Editing a minibinder against an HD domain protein

The target is an HD domain protein from Eubacteriales.

Target sequence: MIEAITLKMIQHSQGNRHDIQHFLKVWVYARTIGLAEKLNDEKQKILEIAALCHDIACPFCRQKDGRALGEDQEREGAKMIPAFLAEFNLTPGEIERIAYLVGHHHHPESIDDLDYQILIEADYLVNADEAGYELNAIVVFGKPFFRTTTGKQILKEMYFKEGAQ

Starting binder sequence: GKYKGYTKSELLDILDRLKAEGKSDEELVEVAVELGNVAMREAERKGHSPYIAAHMMLRQLLDAGMITPEVMRMALRELYDAIMAQ

Folding the sequences together gives this model.
């Protein structure tokens, strides 16, 4: 199932290699953190699919007027999820949760469970590296996103150990 | 500064215009920083982390293509410096 959703997301990205690399990296971090934190199988499945699909609206919003705000991206993404995932063997409750995560991934104040927390951490790890955030910015603006032991350890290994680049 | 007192909607319109006019990264950073400040003030009123809110505002601008990674990095640095000066 994950491989089929991944292939559909790659097709959906309309040749944008940056977007493709982004959601693949978010998925691997989210999967790694979820497994290390002992997420149950149901939450792990929801998390991994949400990580792959979290930016589903980005291609659509870029074509519309050439600008899209996070609130619009989240709202449009949450609307797209049911139809996008309909062909896969997922329950309505699973699809509803994935749509919720996609529709709120820019609102960490709304974190209600560990699947959502891990998605936020995984997305931050990828974004910080892709945009080249300075260490001081990570300390002040990035560290507050991290609650899991695994996510904190990854952030520490990448940025706060001797020899980190 | 120059953009203090503008609403979020006004700042977004200004940013879009400056980008379309090909203005310098420094000019785009000024608007992006003020959008970060607006997000911080709104978060504080709601009892949420202003630091998370500032970051999420700039992330949304980056994702929408309204700023570049370099402008994002510069804006985060200016917000950090302003916080440390308090």
């Amino acid at each position: 199932m994950i491989e089929a959703i991944t292939l559909k997301m790659i097709q959906h990205s309309q040749g944008n290699r940056h977007d493709i690399q982004h959601f693949l990296k978010v998925w691997v971090y989210a999967r790694t953190i979820g497994l290390a934190e002992k997420l149950n199988d149901e939450k792990q499945k929801i998390l991994e699919i949400a990580a792959l699909c979290h930016d589903i609206a980005c291609p659509f919003c870029r074509q519309k007027d050439g600008r899209a705000l996070g609130e619009d991206q989240e709202r449009e993404g949450a609307k797209m999820i049911p139809a996008f995932l309909a062909e896969f063997n997922l329950t309505p409750g699973e699809i509803e949760r994935i749509a919720y995560l996609v529709g709120h991934h820019h609102h960490p104040e709304s974190i209600d469970d560990l699947d959502y927390q891990i998605l936020i951490e995984a997305d931050y790890l990828v974004n910080a590296d892709e945009a080249g955030y300075e260490l001081n910015a990570i300390v002040v603006f990035g560290k507050p996103f991290f609650r899991t032991t695994t996510g904190k350890q990854i952030l520490k290994e990448m940025y706060f150990k001797e020899g980190a680049q | 500064g120059k953009y203090k007192g503008y609403t979020k909607s006004e700042l977004l319109d200004i940013l879009d215009r400056l980008k379309a006019e090909g203005k310098s990264d420094e000019e785009l950073v000024e608007v992006a920083v003020e959008l970060g400040n607006v997000a911080m003030r709104e978060a504080e009123r709601k009892g949420h982390s202003p630091y998370i809110a500032a970051h999420m505002m700039l992330r949304q601008l980056l994702d929408a293509g309204m700023i570049t990674p370099e402008v994002m990095r510069m804006a985060l640095r200016e917000l950090y410096d302003a916080i440390m000066a308090q």

Every structure and effect described here is computed rather than measured, with each outcome resting on how a predicted interface scores.

1. The edit I52M, in binder helix 3, improves predicted binding over the starting design. Isoleucine rests against target P108, P144 and F145, and methionine keeps the same partners, so its longer, more flexible chain may simply fit this nonpolar patch better. Elsewhere, binder H55 gains a hydrogen bond to target Y133, binder R73 and R77 settle against target G132 and E134 respectively, and binder A64 draws away from target A68. The design with M52 becomes the baseline.

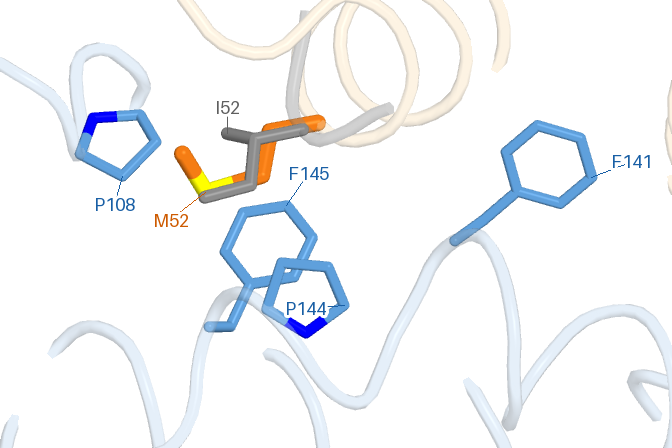
I52M beside target P108, F141, P144 and F145, with the old side chain in gray, the new one in orange and target residues in blue. The close-ups each come from a single predicted structure, whose polar contacts are dashed; the text follows the consensus of the predictions, so the two can differ.

2. M56S, a turn further along helix 3, is predicted to be tolerated. Methionine lies against target H106, P108 and F145, which the small, polar serine hardly reaches. Giving up this packing has no clear cost, suggesting that it contributes less than its appearance implies. With nothing gained, the baseline keeps M56.

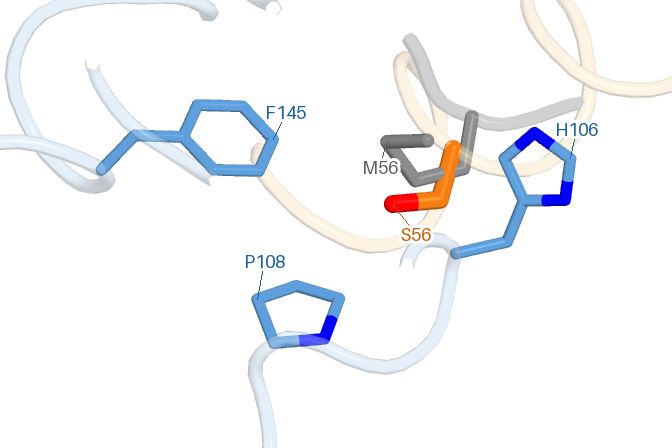
M56S with target H106, P108 and F145.

3. With R73F in helix 4, the design scores far below the baseline. Arginine sits against G132 in a target loop, whereas the phenylalanine variant cannot be placed on the target with confidence, leaving no new contacts to interpret. A rigid, nonpolar ring may be a poor substitute for a flexible, charged chain near target E134. R73 stays.

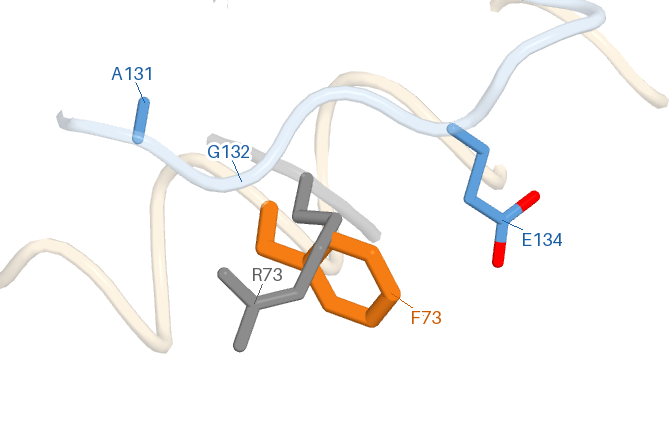
R73F near target A131, G132 and E134.

4. Predicted binding is essentially unchanged by M66H, in the loop between binder helices 3 and 4. Methionine touches target G66 and L69, while histidine keeps only the G66 contact. The contact with L69 from this position therefore seems dispensable. The edit is not carried forward.

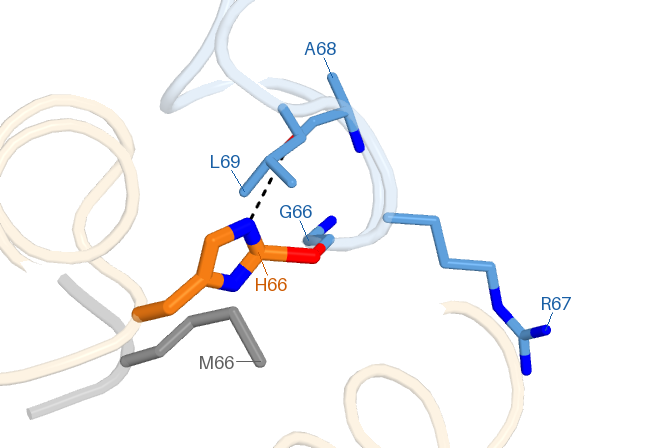
M66H alongside the target loop from G66 to L69.

5. This step makes the edit R59Y in helix 3 and scores about level with the baseline. Arginine lies against target N127 and hydrogen bonds to it. Tyrosine does both, adding contact with target H106 and a hydrogen bond to target D123, while binder D63 gains a hydrogen bond to target Q73. A richer polar network need not be more favorable, perhaps because the groups involved must first shed water. The baseline retains R59.

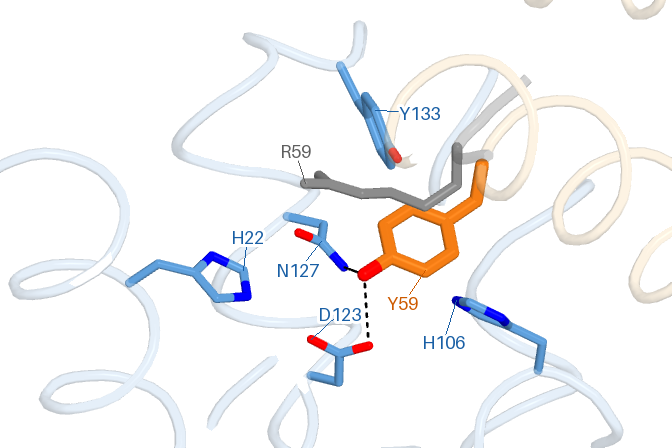
R59Y among target H22, H106, D123, N127 and Y133.

6. R77K, in helix 4, leaves the modelled interaction about as strong as before. Arginine forms a salt bridge with target E134; lysine keeps the positive charge and still touches E134, but the bridge is gone. Binder M56 also loses contact with target F145. Neither interaction appears essential, and R77 remains.

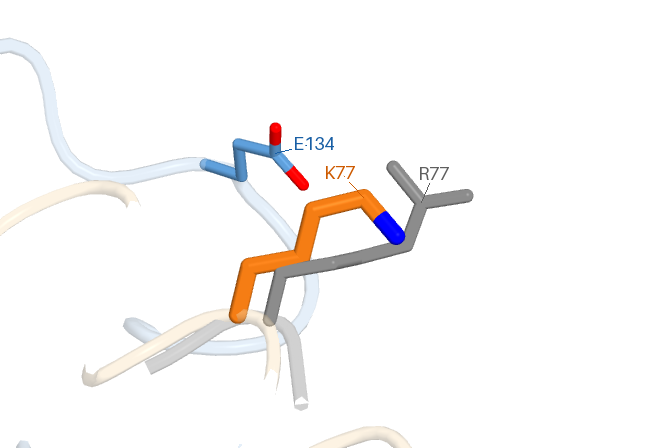
R77K next to target E134.

7. R73Y, in helix 4, gives a much poorer predicted binder. In place of a complex with arginine against target G132, the prediction offers no reliable binding arrangement. Tyrosine fares like phenylalanine despite its hydroxyl, which suggests that the trouble lies in the aromatic ring, the loss of positive charge, or both. The edit is discarded.

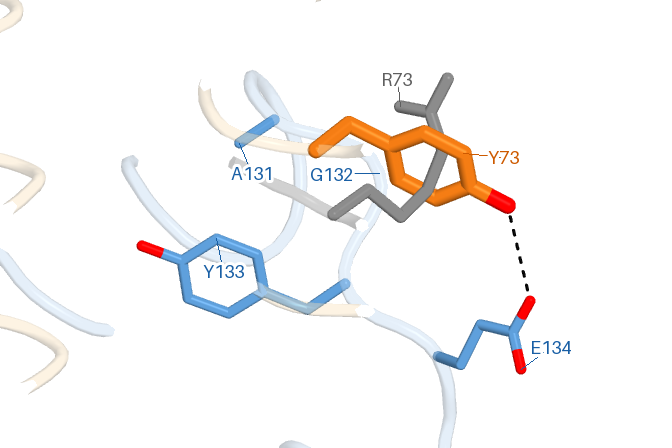
R73Y with target A131, G132, Y133 and E134.

8. With S49N, in the loop before helix 3, the modelled interaction gets much stronger. Serine has no consistent contact with the target, and asparagine only grazes target P144, so the contacts do not explain a gain this large. Asparagine might favor a useful backbone shape at the start of the helix, but that is conjecture. N49 joins M52 in the baseline.

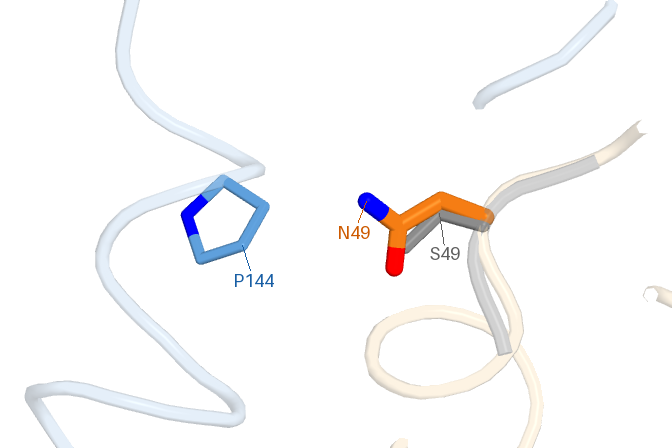
S49N near target P144.

9. The helix 3 edit D63E is predicted to be advantageous. Aspartate touches target C58 and hydrogen bonds to target H106, while lying close to the negative charge of target D55. Glutamate keeps the hydrogen bond, loses the C58 contact and sits near both target D55 and D123. Extra reach may improve the geometry toward H106, but another acidic neighbor would normally be unfavorable, so the contacts leave the gain unexplained. The baseline now carries N49, M52 and E63.

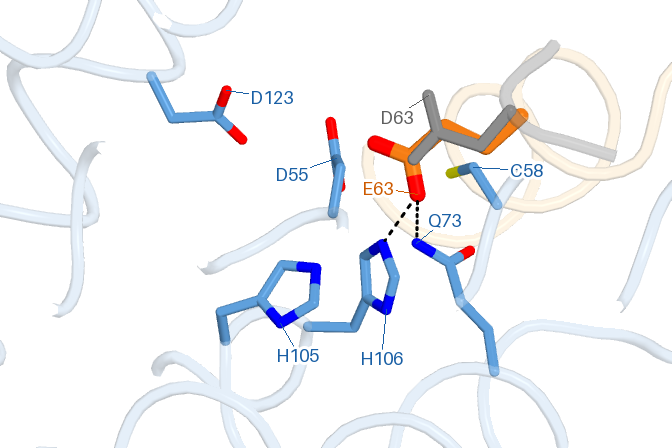
D63E among target D55, C58, Q73, H105, H106 and D123.

10. Predicted binding is sharply reduced by L79V in helix 4. Both side chains touch target F141, but with valine present that ring loses contact with binder A54 and meets binder Y80. The shorter side chain probably alters how F141 sits between helices 3 and 4, and valine's branching near the backbone is also less suited to a helix. L79 is kept.

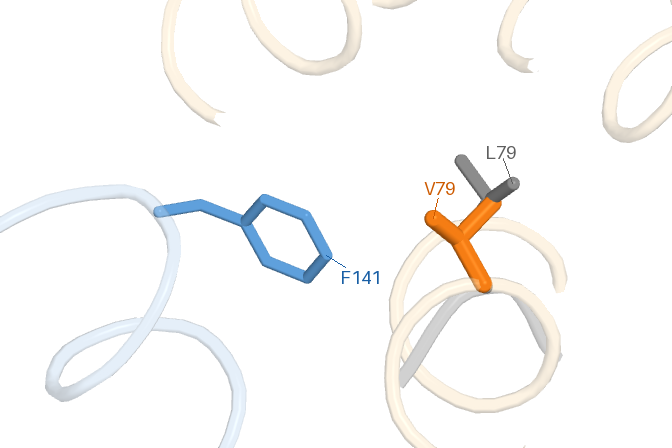
L79V beside target F141.

11. D81E, also in helix 4, makes neither a better nor a poorer predicted binder. Neither acid has a lasting contact with the target, so lengthening the side chain while keeping its charge presumably changes little at the interface. The baseline continues with D81.

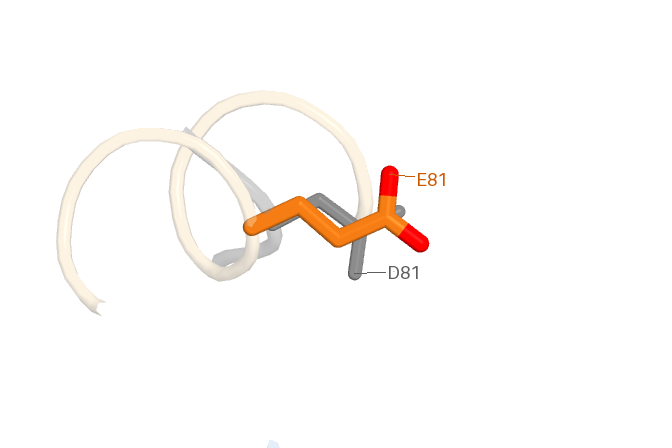
D81E, with no target residue close enough to be drawn.

12. The loop edit M66L scores about the same as the baseline. Methionine at this stage only brushes target R67 and L69, and leucine rests against target G66. Together with the histidine in step 4, this suggests a permissive position where the exact contacts matter little. M66 stays.

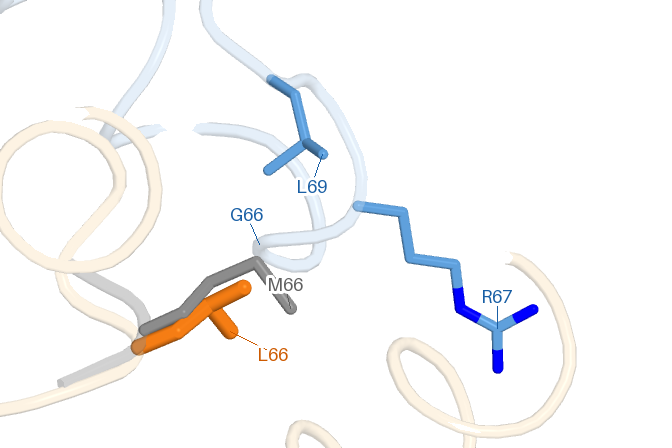
M66L with target G66, R67 and L69.

13. The modelled interaction gets weaker with M72L in helix 4. Leucine still touches target Y133, as methionine does, but the surroundings shift. Hydrogen bonds from binder H55 to target Y133 and from binder R59 to target N127 disappear, as does the contact of binder A54 with target F141. In exchange, R59 forms a salt bridge with target D123, H55 meets F141, and binder D16 meets target R67. Branched leucine may fit against Y133 less well than flexible methionine, though no single shift can be blamed. M72 is retained.

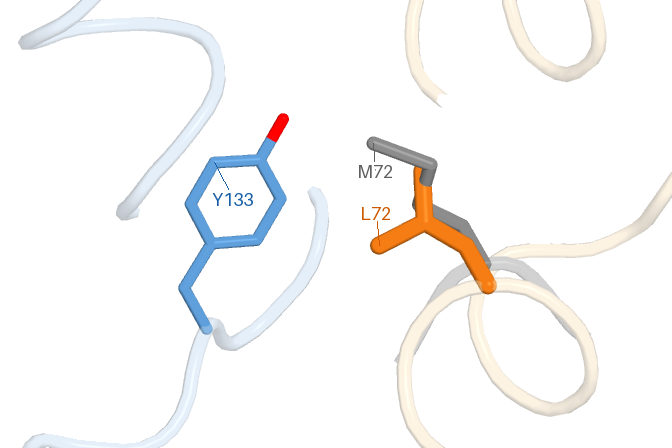
M72L next to target Y133.

14. R59Q, in helix 3, is predicted to be tolerated. Glutamine stays against target N127, but hydrogen bonds to target Y133 instead, and binder H55 loses its own bond to Y133. Arginine, tyrosine and glutamine all touch N127 and fare alike, so a positive charge seems unnecessary here. The hydrogen bonds lost in step 13 are lost here too, suggesting that they alone may not account for that decline. The baseline keeps R59.

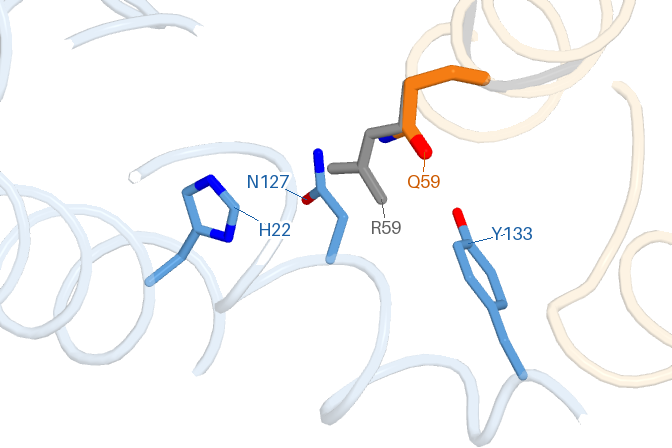
R59Q with target H22, N127 and Y133.

15. A64Y, at the end of helix 3, leaves predicted binding about unchanged. Alanine only skims target R62, A68 and L69. Tyrosine lies against target C61, A68, L69 and Q73 and hydrogen bonds to the backbone of target A68, G70 and Q73. A backbone hydrogen bond also appears between binder E63 and target R62, while binder Q60 loses its packing against target G70. The cost of accommodating the ring may offset its new contacts. The edit is not adopted.

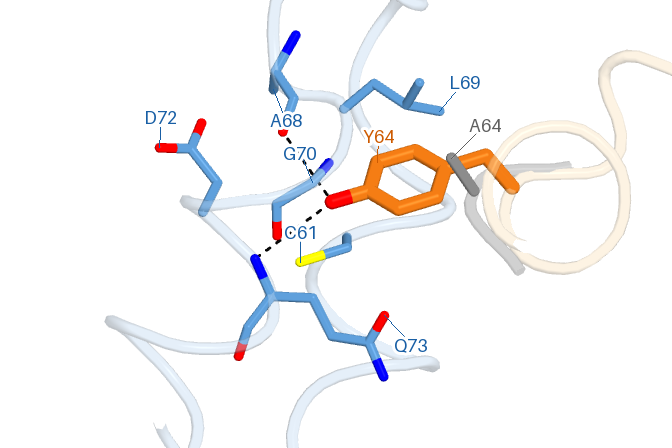
A64Y among target C61, A68, L69, G70, D72 and Q73.

The best design is the baseline reached in step 9, combining S49N, I52M and D63E. It scores far above the starting design, and its interface is predicted with confidence.

Final binder sequence: GKYKGYTKSELLDILDRLKAEGKSDEELVEVAVELGNVAMREAERKGHNPYMAAHMMLRQLLEAGMITPEVMRMALRELYDAIMAQ

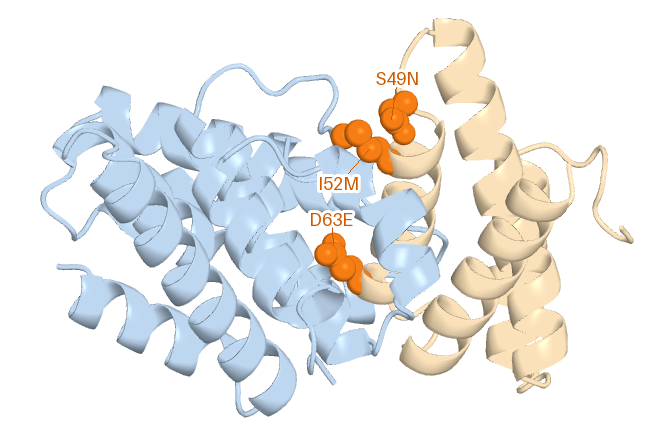
The final complex, with the target in pale blue, the binder in pale orange and the side chains from S49N, I52M and D63E as orange spheres.

The predictions favor a binder whose helices 3 and 4 fit closely around the target's aromatic residues. Binder Y51, A54, L76, L79 and I83 surround target F141, with leucine strongly preferred to valine at 79. Binder H55, M72 and L76 meet target Y133, and binder M52 covers target P108, P144 and F145. At both 52 and 72, flexible methionine is favored over the branched alternative tested. Among the binder's polar positions, the predictions favor asparagine at 49, for reasons the contacts do not reveal, glutamate at 63 reaching target H106, and arginine at 73 beside target G132.

Binder positions 56, 59, 64, 66, 77 and 81 accept the substitutions tried without a predicted gain, even where contacts are added. The changes to avoid, according to the predictions, are phenylalanine or tyrosine at 73, valine at 79 and, less severely, leucine at 72.